# Mutating a helical minibinder against a putative pterin-4-alpha-carbinolamine dehydratase

A tyrosine sits on the loop at the amino terminus of the target, beside a helical surface that mixes charged and nonpolar side chains. The target is a putative pterin-4-alpha-carbinolamine dehydratase from Cystobacterineae, possibly a single domain of it, and the binder is a 92-residue miniprotein. All structures and binding outcomes here are computed, and none comes from an assay.

Target sequence: MAYDRTLLTPQELQSFLAAHPQWRHEGEMLRRTYEAPSFLAGIEFVRRLAQVAEAHDHHPDIDIRWRKVSLALSTHDAGGITFRDPKLAAEADRLFAEVGSSEGPKGA

Starting binder: EEEGEEEEEEEEEELEEELRKLLRFLTIEIKDLASLIKELPEIAKKAKERPSPRTEKILKGHLAAIALTYSAIIKIAEDIKETIKELEEIRQ

Modelled complex:
């Protein structure tokens, strides 16, 4: 088995989505849009996420539109979603929870 | 016979590279888990002492990250065992 190339089974994917309902499976990718309390909070979220992505050598597609940050995750070399994708998704959710707390309502 | 040896040498080299890659993945995830576990006591203490949607979300996100990191380590370890077994079969 190749950890970095083995696609999730349908059961593993559905288990992840059930536990993480703000993520969706769309276009062979895991997708979520975050709305940060300010533009700078969104940038800080992306900065922290980039450090995790570099450490894991696994990088999301990132789209920033003012306070909205949209992520799309897949494993391109595998042609779909591997376990690396839900792992990075959970890291993103963890980091976003911290950023929303540290910025507060200042940027609103 | 000669063609068979070249195919085994290529397969062995591919498996050795796969093993090195899996060991790198394992190292990354172990460091990640260690960091997450180190942070957990303070996060849990805050959620217990100051329960709020904010502290609960931070705790829940942290626990989810730990669970998925643990699962990644297990999957990588299983792949390492399989790769080693395949290498042993070729080298016999």
């Amino acid at each position: 088995m190749a950890y970095d190339r083995t696609l999730l089974t349908p059961q593993e994917l559905q288990s992840f989505l059930a536990a993480h309902p703000q993520w969706r499976h769309e276009g062979e990718m895991l997708r979520r849009t975050y709305e940060a309390p300010s533009f700078l909070a969104g940038i800080e979220f992306v900065r922290r996420l980039a450090q995790v992505a570099e450490a894991h050598d696994h990088h999301p597609d990132i789209d920033i539109r003012w306070r909205k940050v949209s992520l799309a995750l897949s494993t391109h070399d595998a042609g779909g979603i591997t376990f690396r994708d839900p792992k990075l998704a959970a890291e993103a959710d963890r980091l976003f929870a911290e950023v929303g707390s540290s910025e507060g309502p200042k940027g609103a | 016979e000669e063609e068979g040896e070249e195919e085994e040498e290529e397969e062995e080299e591919e498996l050795e590279e796969e093993l090195r890659k899996l060991l790198r993945f394992l190292t990354i995830e172990i460091k990640d888990l260690a960091s997450l576990i180190k942070e957990l006591p303070e996060i849990a203490k805050k959620a217990k002492e100051r329960p709020s949607p904010r502290t609960e979300k931070i705790l829940k996100g942290h626990l989810a990250a730990i669970a998925l990191t643990y699962s990644a380590i297990i999957k990588i370890a299983e792949d390492i065992k399989e790769t080693i077994k395949e290498l042993e079969e070729i080298r016999q």

The binder meets the target through two helices. Every mutation is in the binder, and each mutant is built from and compared with the incumbent, the best design so far.

## 1. Lys75→Glu

Predicted annotation for Lys75→Glu: strongly affinity-reducing. In the incumbent, this lysine on the second helix forms a salt bridge with target Glu12 and lies against target Phe83. The mutant yields no reliable binding pose, so its contacts are unknown. Placing one carboxylate opposite another plausibly turns attraction into repulsion. Lys75 stays.

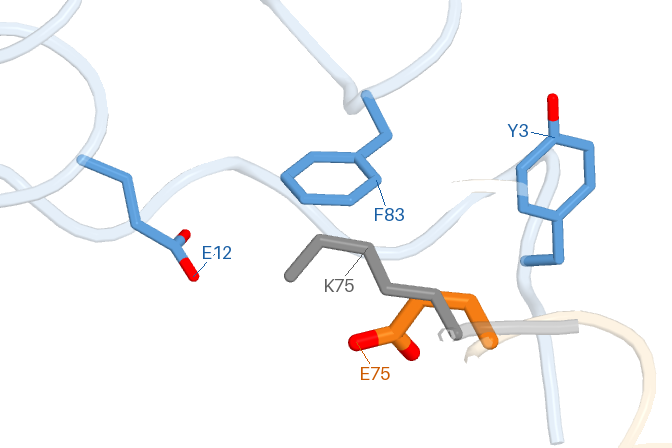
Lys75→Glu near target Tyr3, Glu12 and Phe83, with the old side chain in gray, the new one in orange and target residues in blue. The close-ups each come from a single predicted structure, whose polar contacts are dashed; the text counts only contacts that most of the models share.

## 2. Glu29→Asn

Under Glu29→Asn, the predicted affinity moves downward. Glu29, on the first helix, pairs with the charge of target Lys87. The shorter, neutral asparagine only grazes target Tyr3, His56 and Lys87. Binder Ile28 picks up target Ala55, but binder Lys75 loses its bridge to target Glu12. The missing charge pairs probably account for the decline, and Glu29 is kept.

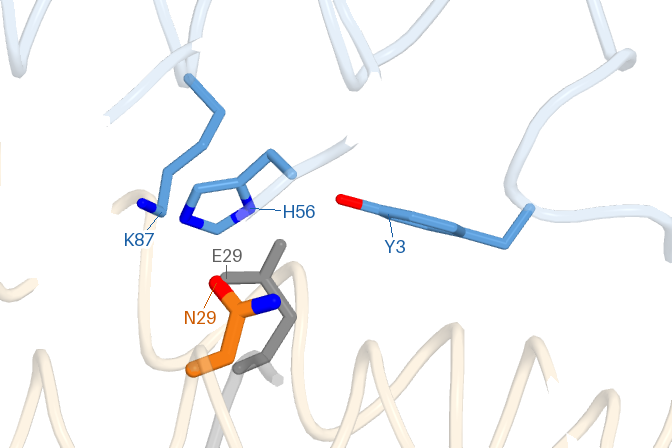
Glu29→Asn with target Tyr3, His56 and Lys87.

## 3. Glu29→Arg

Should Glu29→Arg be made, recognition of the target is expected to deteriorate sharply. The model cannot place this mutant with confidence. Arginine would remove the salt bridge and bring a bulky positive group toward target Lys87. With a neutral residue faring worse and a positive one far worse, the position appears to need its negative charge.

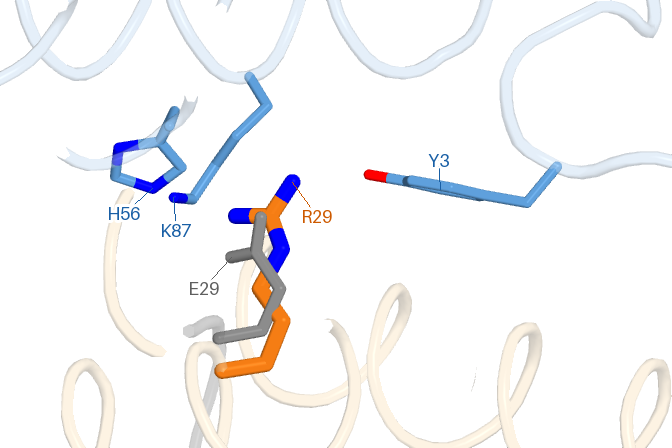
Glu29→Arg, laid onto the earlier design's pose, with target Tyr3, His56 and Lys87.

## 4. Ile76→His

Relative to the incumbent, Ile76→His makes the predicted interaction much weaker. Ile76, on the second helix, offers a hydrocarbon surface to the ring of target Tyr3. No trustworthy complex emerges with histidine, whose flat, polar ring may be a poor substitute in both shape and chemistry. The isoleucine remains.

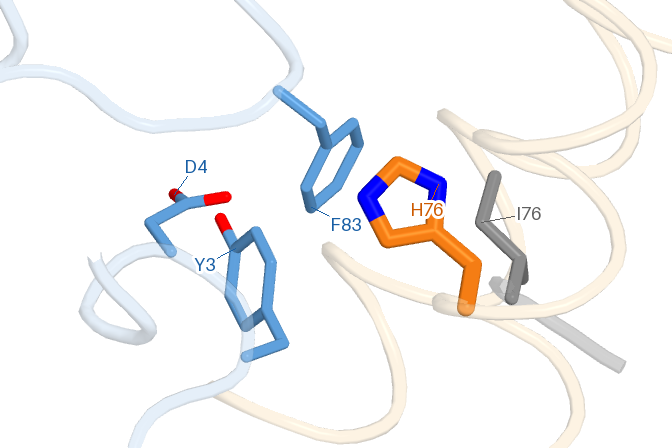
Ile76→His with target Tyr3, Asp4 and Phe83.

## 5. Arg54→Leu

Predicted annotation for Arg54→Leu: affinity-reducing. Arg54, early in the second helix, rests against target Ser101 and hydrogen-bonds to it. Leucine keeps the touch but has no polar group in its side chain. The lost hydrogen bond is the likely cost at this edge of the site, and the mutation is dropped.

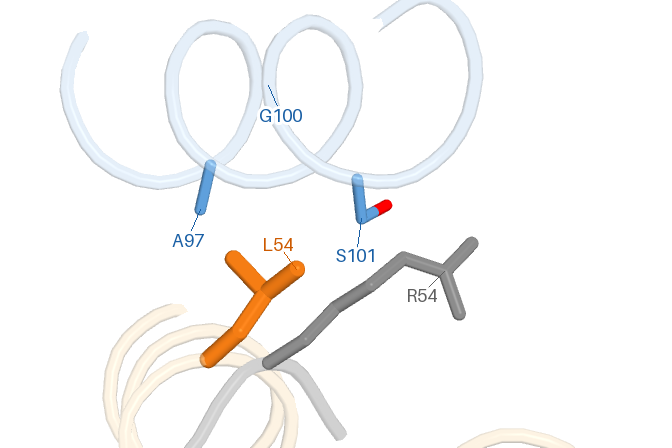
Arg54→Leu with target Ala97, Gly100 and Ser101.

## 6. Lys75→Val

Under Lys75→Val, the modelled affinity moves steeply downward. Valine touches target Tyr3 but gives up both the bridge to target Glu12 and the contact with target Phe83. Binder Lys57 also ends up near the like-charged target Arg32. Since a neutral residue fares badly too, repulsion alone cannot explain this position: lysine's reach and positive tip both seem useful. The starting design is still the incumbent.

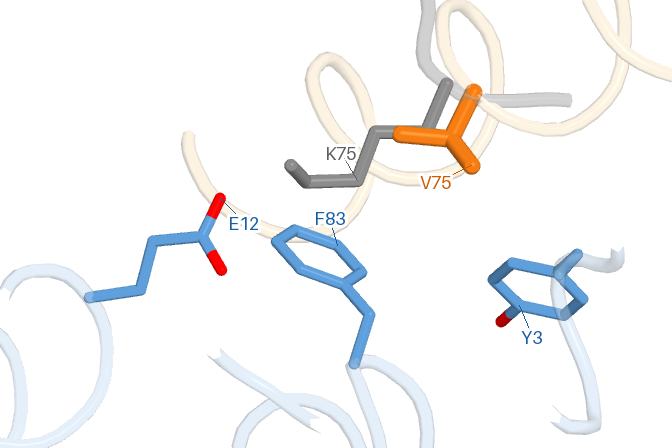
Lys75→Val with target Tyr3, Glu12 and Phe83.

## 7. Gly61→Ala

Should Gly61→Ala be made, recognition of the target is predicted to improve greatly. Gly61, in the second helix, hardly reaches target Arg94, whereas the alanine methyl settles against it. Binder Ala65 also comes into contact with that arginine, and binder Leu68 reaches target Phe16. The methyl probably fills a small gap, and alanine's greater helix propensity may steady the segment. This mutant becomes the incumbent.

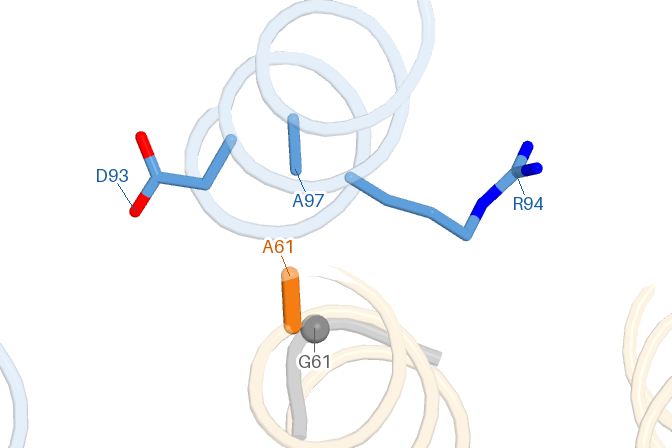
Gly61→Ala with target Asp93, Arg94 and Ala97.

## 8. Ala72→Val

Relative to the incumbent, Ala72→Val makes the predicted interaction neither stronger nor weaker. Ala72, on the second helix, lies against target Tyr3 and Phe83; valine keeps these and adds target Lys87. Binder Leu22 gains target Tyr3 and binder Asp79 gains target Ala2, while binder Leu68 and Ser71 come away from target Phe83. Gains and losses seem to cancel, and Ala72 stays.

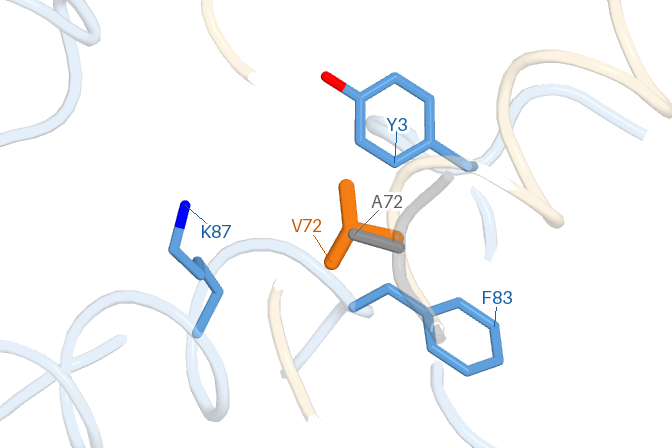
Ala72→Val with target Tyr3, Phe83 and Lys87.

## 9. Phe25→Val

Predicted annotation for Phe25→Val: strongly affinity-reducing. From the first helix, the phenyl ring spans target Tyr3, Asp4 and Arg84. Valine retains only the tyrosine, and the salt bridge from binder Glu18 to target Arg5 disappears. Being hydrophobic is apparently not enough here, as the side chain must also cover a broad patch. Phe25 is retained.

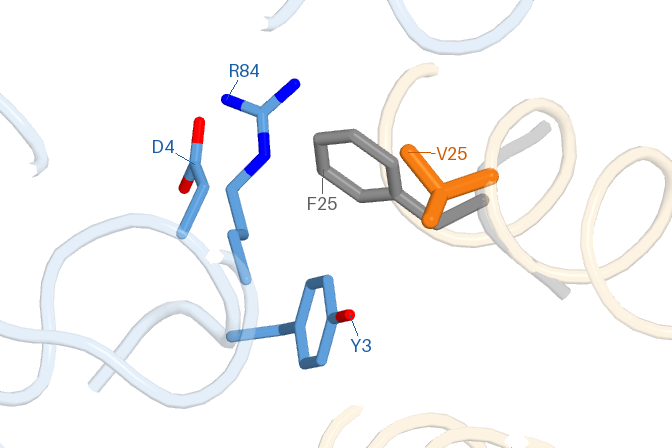
Phe25→Val with target Tyr3, Asp4 and Arg84.

## 10. Asp79→Tyr

Under Asp79→Tyr, the predicted affinity hardly moves. Asp79, late in the second helix, touches target Tyr3 and hydrogen-bonds to its backbone. The new tyrosine lies along target Met1, Ala2 and Tyr3 and bonds to target Thr6 instead, while binder Ala72 loses touch with target Tyr3. This looks like an even trade at the target's terminal loop, and it is not adopted.

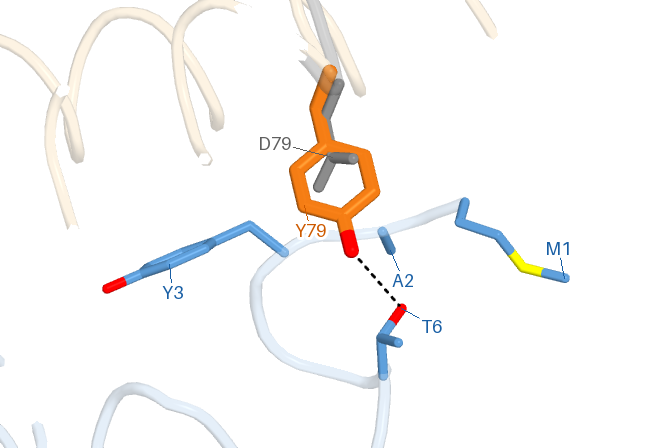
Asp79→Tyr with target Met1, Ala2, Tyr3 and Thr6.

## 11. Ala72→Phe

Should Ala72→Phe be made, recognition of the target is expected to deteriorate severely. The ring meets target Phe83, Pro86 and Lys87, but the position's contact with target Tyr3 is gone. Although binder Asp79 gains target Ala2, binder Phe25, Ala65 and Leu68 part from target Arg84, Arg94 and Phe83, respectively. Losses on both helices suggest that a space able to take valine is wedged open by phenylalanine. The alanine stays.

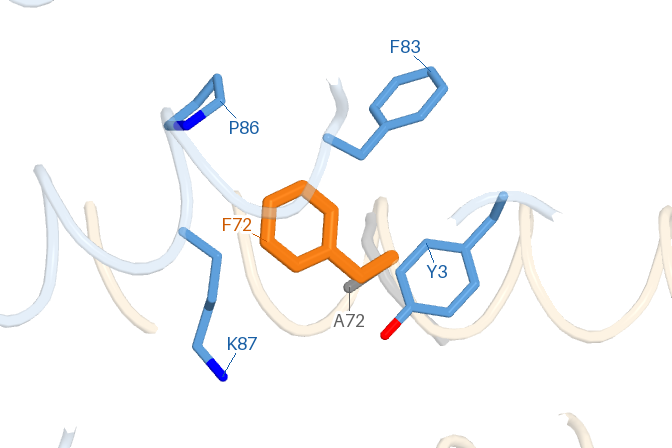
Ala72→Phe with target Tyr3, Phe83, Pro86 and Lys87.

## 12. His62→Ile

Relative to the incumbent, His62→Ile makes the modelled interaction weaker. Either residue at this second-helix position lies against target Arg94, so the local contact does not explain the result. Elsewhere, binder Glu39 gains a salt bridge to that arginine, binder Ala65 loses contact with it, and binder Lys75 no longer pairs with target Glu12. Those shifts may be responsible. His62 is kept.

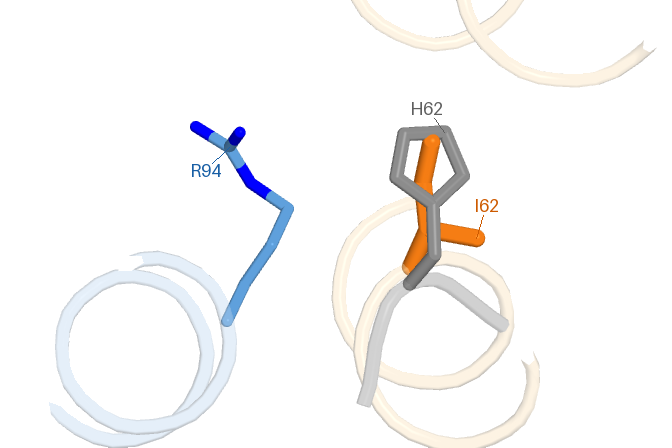
His62→Ile with target Arg94.

## 13. Leu36→His

Predicted annotation for Leu36→His: affinity-enhancing. Leu36, on the first helix, leans on target Arg94. Histidine preserves that contact and adds a hydrogen bond to target Glu91, while binder Glu29 fits more closely against target Lys87. A ring that can both pack and donate a hydrogen bond probably suits this charged patch better than pure hydrocarbon does. The new incumbent carries His36 together with Ala61.

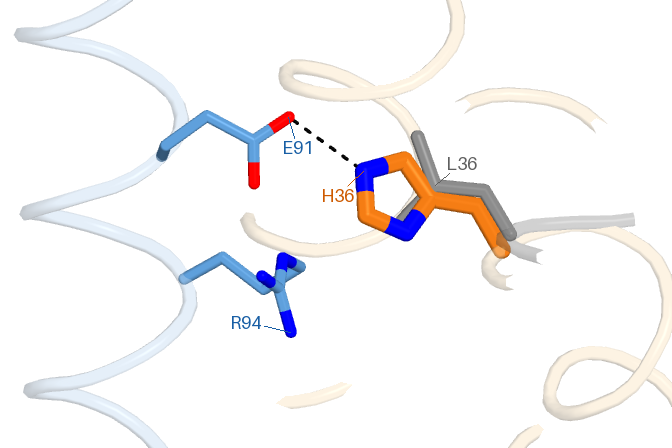
Leu36→His with target Glu91 and Arg94.

## 14. Phe25→Tyr

Under Phe25→Tyr, the computed affinity stays about level. Tyrosine covers target Tyr3, Asp4 and Arg84 as phenylalanine does, and adds a hydrogen bond to that aspartate. The bond may only repay the cost of taking its partners out of water. Set beside the valine result, this points to the aromatic ring as what matters. Phe25 remains.

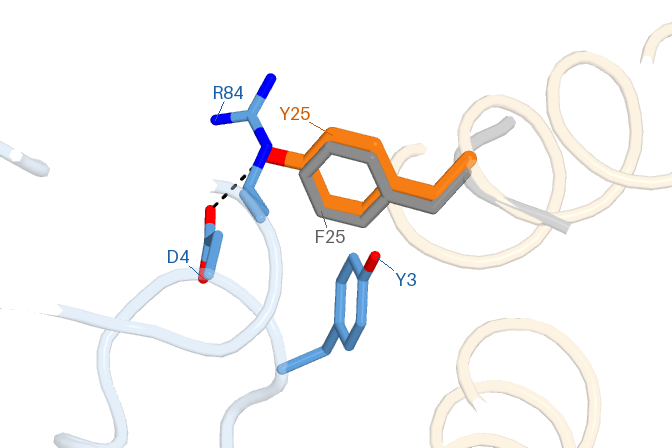
Phe25→Tyr with target Tyr3, Asp4 and Arg84.

## 15. Arg54→Asp

Should Arg54→Asp be made, predicted recognition of the target continues essentially unaltered. The incumbent's arginine touches target Ser101 and bonds to its backbone. Aspartate touches target Ser101 and Ser102, bonding to the backbone and side chain of the latter. Charge reversal is tolerated where leucine, in the starting design, is not, which suggests that hydrogen bonding matters more than charge. The incumbent stands.

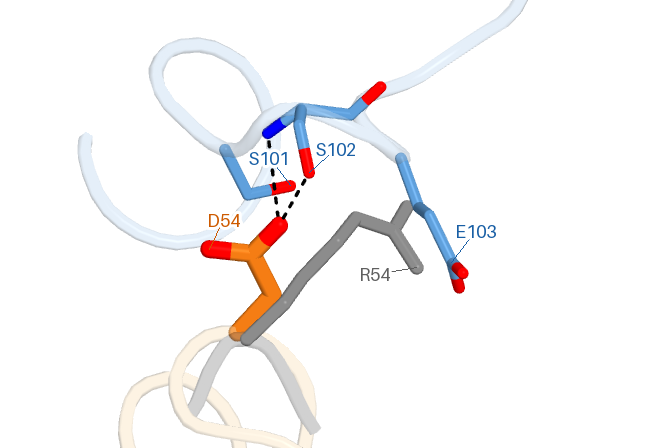
Arg54→Asp with target Ser101, Ser102 and Glu103.

## 16. Lys57→Ala

Relative to the incumbent, Lys57→Ala leaves the predicted interaction about as strong. This second-helix lysine now only brushes target Ala97 and Ser101, and alanine just skims the former. There seems to be little here to lose. The mutation is not carried forward.

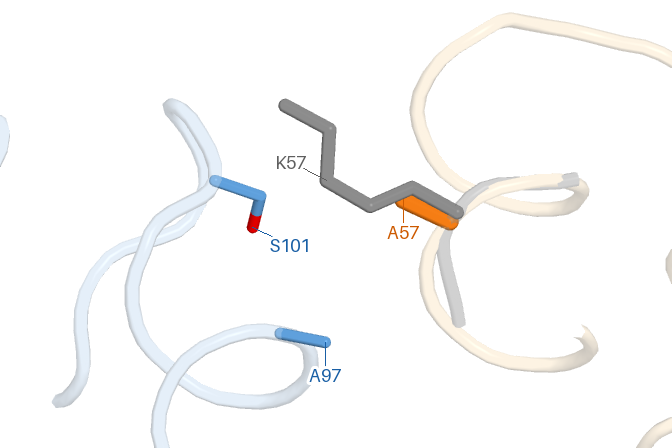
Lys57→Ala with target Ala97 and Ser101.

## 17. Arg54→Lys

Predicted annotation for Arg54→Lys: affinity-neutral. Lysine reproduces arginine's contact with target Ser101, including the backbone hydrogen bond. This fits the idea that the position needs a polar partner for the target's serines, with no special role for the guanidinium group. Arg54 stays.

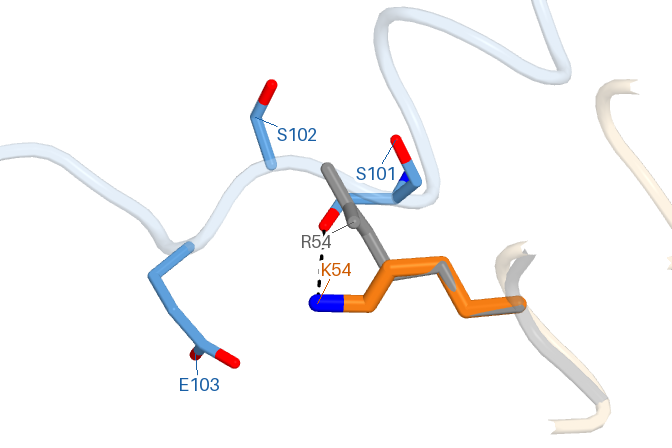
Arg54→Lys with target Ser101, Ser102 and Glu103.

## 18. Ile58→Val

Under Ile58→Val, the modelled affinity shows no clear movement. Both branched side chains reach from the second helix to target Ala97. Isoleucine's extra carbon appears dispensable against so small a partner, but removing it brings no gain, so Ile58 is kept.

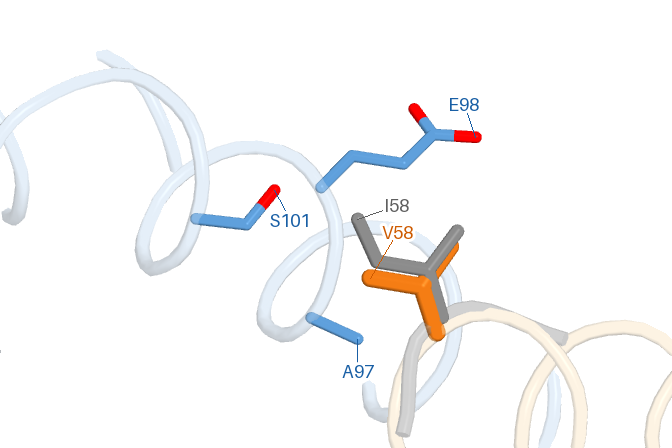
Ile58→Val with target Ala97, Glu98 and Ser101.

## 19. His62→Ile

Should His62→Ile be made in the incumbent that carries His36, recognition of the target is expected to continue much as before. Isoleucine again replaces histidine against target Arg94, this time without the earlier shifts elsewhere. His36 touches the same arginine and may cushion the change, though the contacts do not establish that. His62 remains.

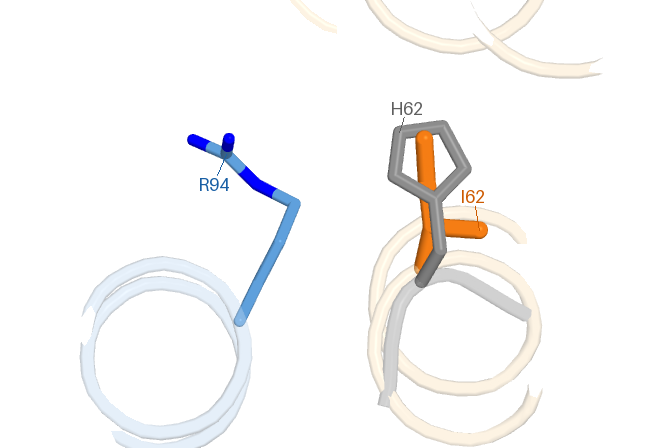
His62→Ile with target Arg94.

## The resulting design

The best design overall carries Leu36→His + Gly61→Ala. It is predicted to bind far better than the starting design, and its interface is modelled with confidence. In this final model, binder Ala65 lies against target Ala90 and Arg94, while Ala61 is no longer among the clear contacts, so some of its benefit may be indirect.

Final binder: EEEGEEEEEEEEEELEEELRKLLRFLTIEIKDLASHIKELPEIAKKAKERPSPRTEKILKAHLAAIALTYSAIIKIAEDIKETIKELEEIRQ

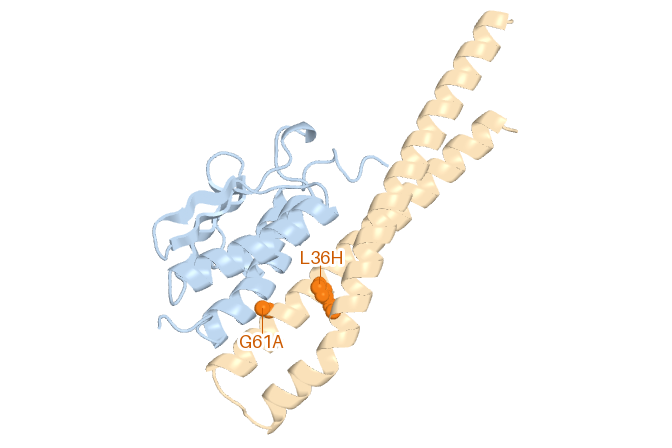
The whole final complex, with the target in pale blue, the binder in pale orange and the side chains that differ from the start as orange spheres.

## What this target wants from a binder

Around target Tyr3 and Phe83, the predictions favor a close nonpolar fit: an aromatic ring at binder position 25, isoleucine at 76, and a small residue, alanine or valine, at 72. They also favor complementary charges, with binder Glu29 facing target Lys87 and binder Lys75 facing target Glu12. Binder Asp32 and Thr69 give that target lysine further polar partners, though neither is tested by mutation.

Both predicted gains arise beside target Arg94: alanine in place of glycine at binder position 61, and a histidine at 36 that also bonds to target Glu91. The edges are more forgiving. Binder position 54 accepts either charge in the variants that keep a hydrogen bond, 57 and 58 tolerate smaller side chains, and 79 tolerates tyrosine. Isoleucine at 62 is at best neutral.

The predictions argue against neutralizing or reversing the charges at binder positions 29 and 75, shrinking 25, crowding 72, putting histidine at 76 or making 54 nonpolar.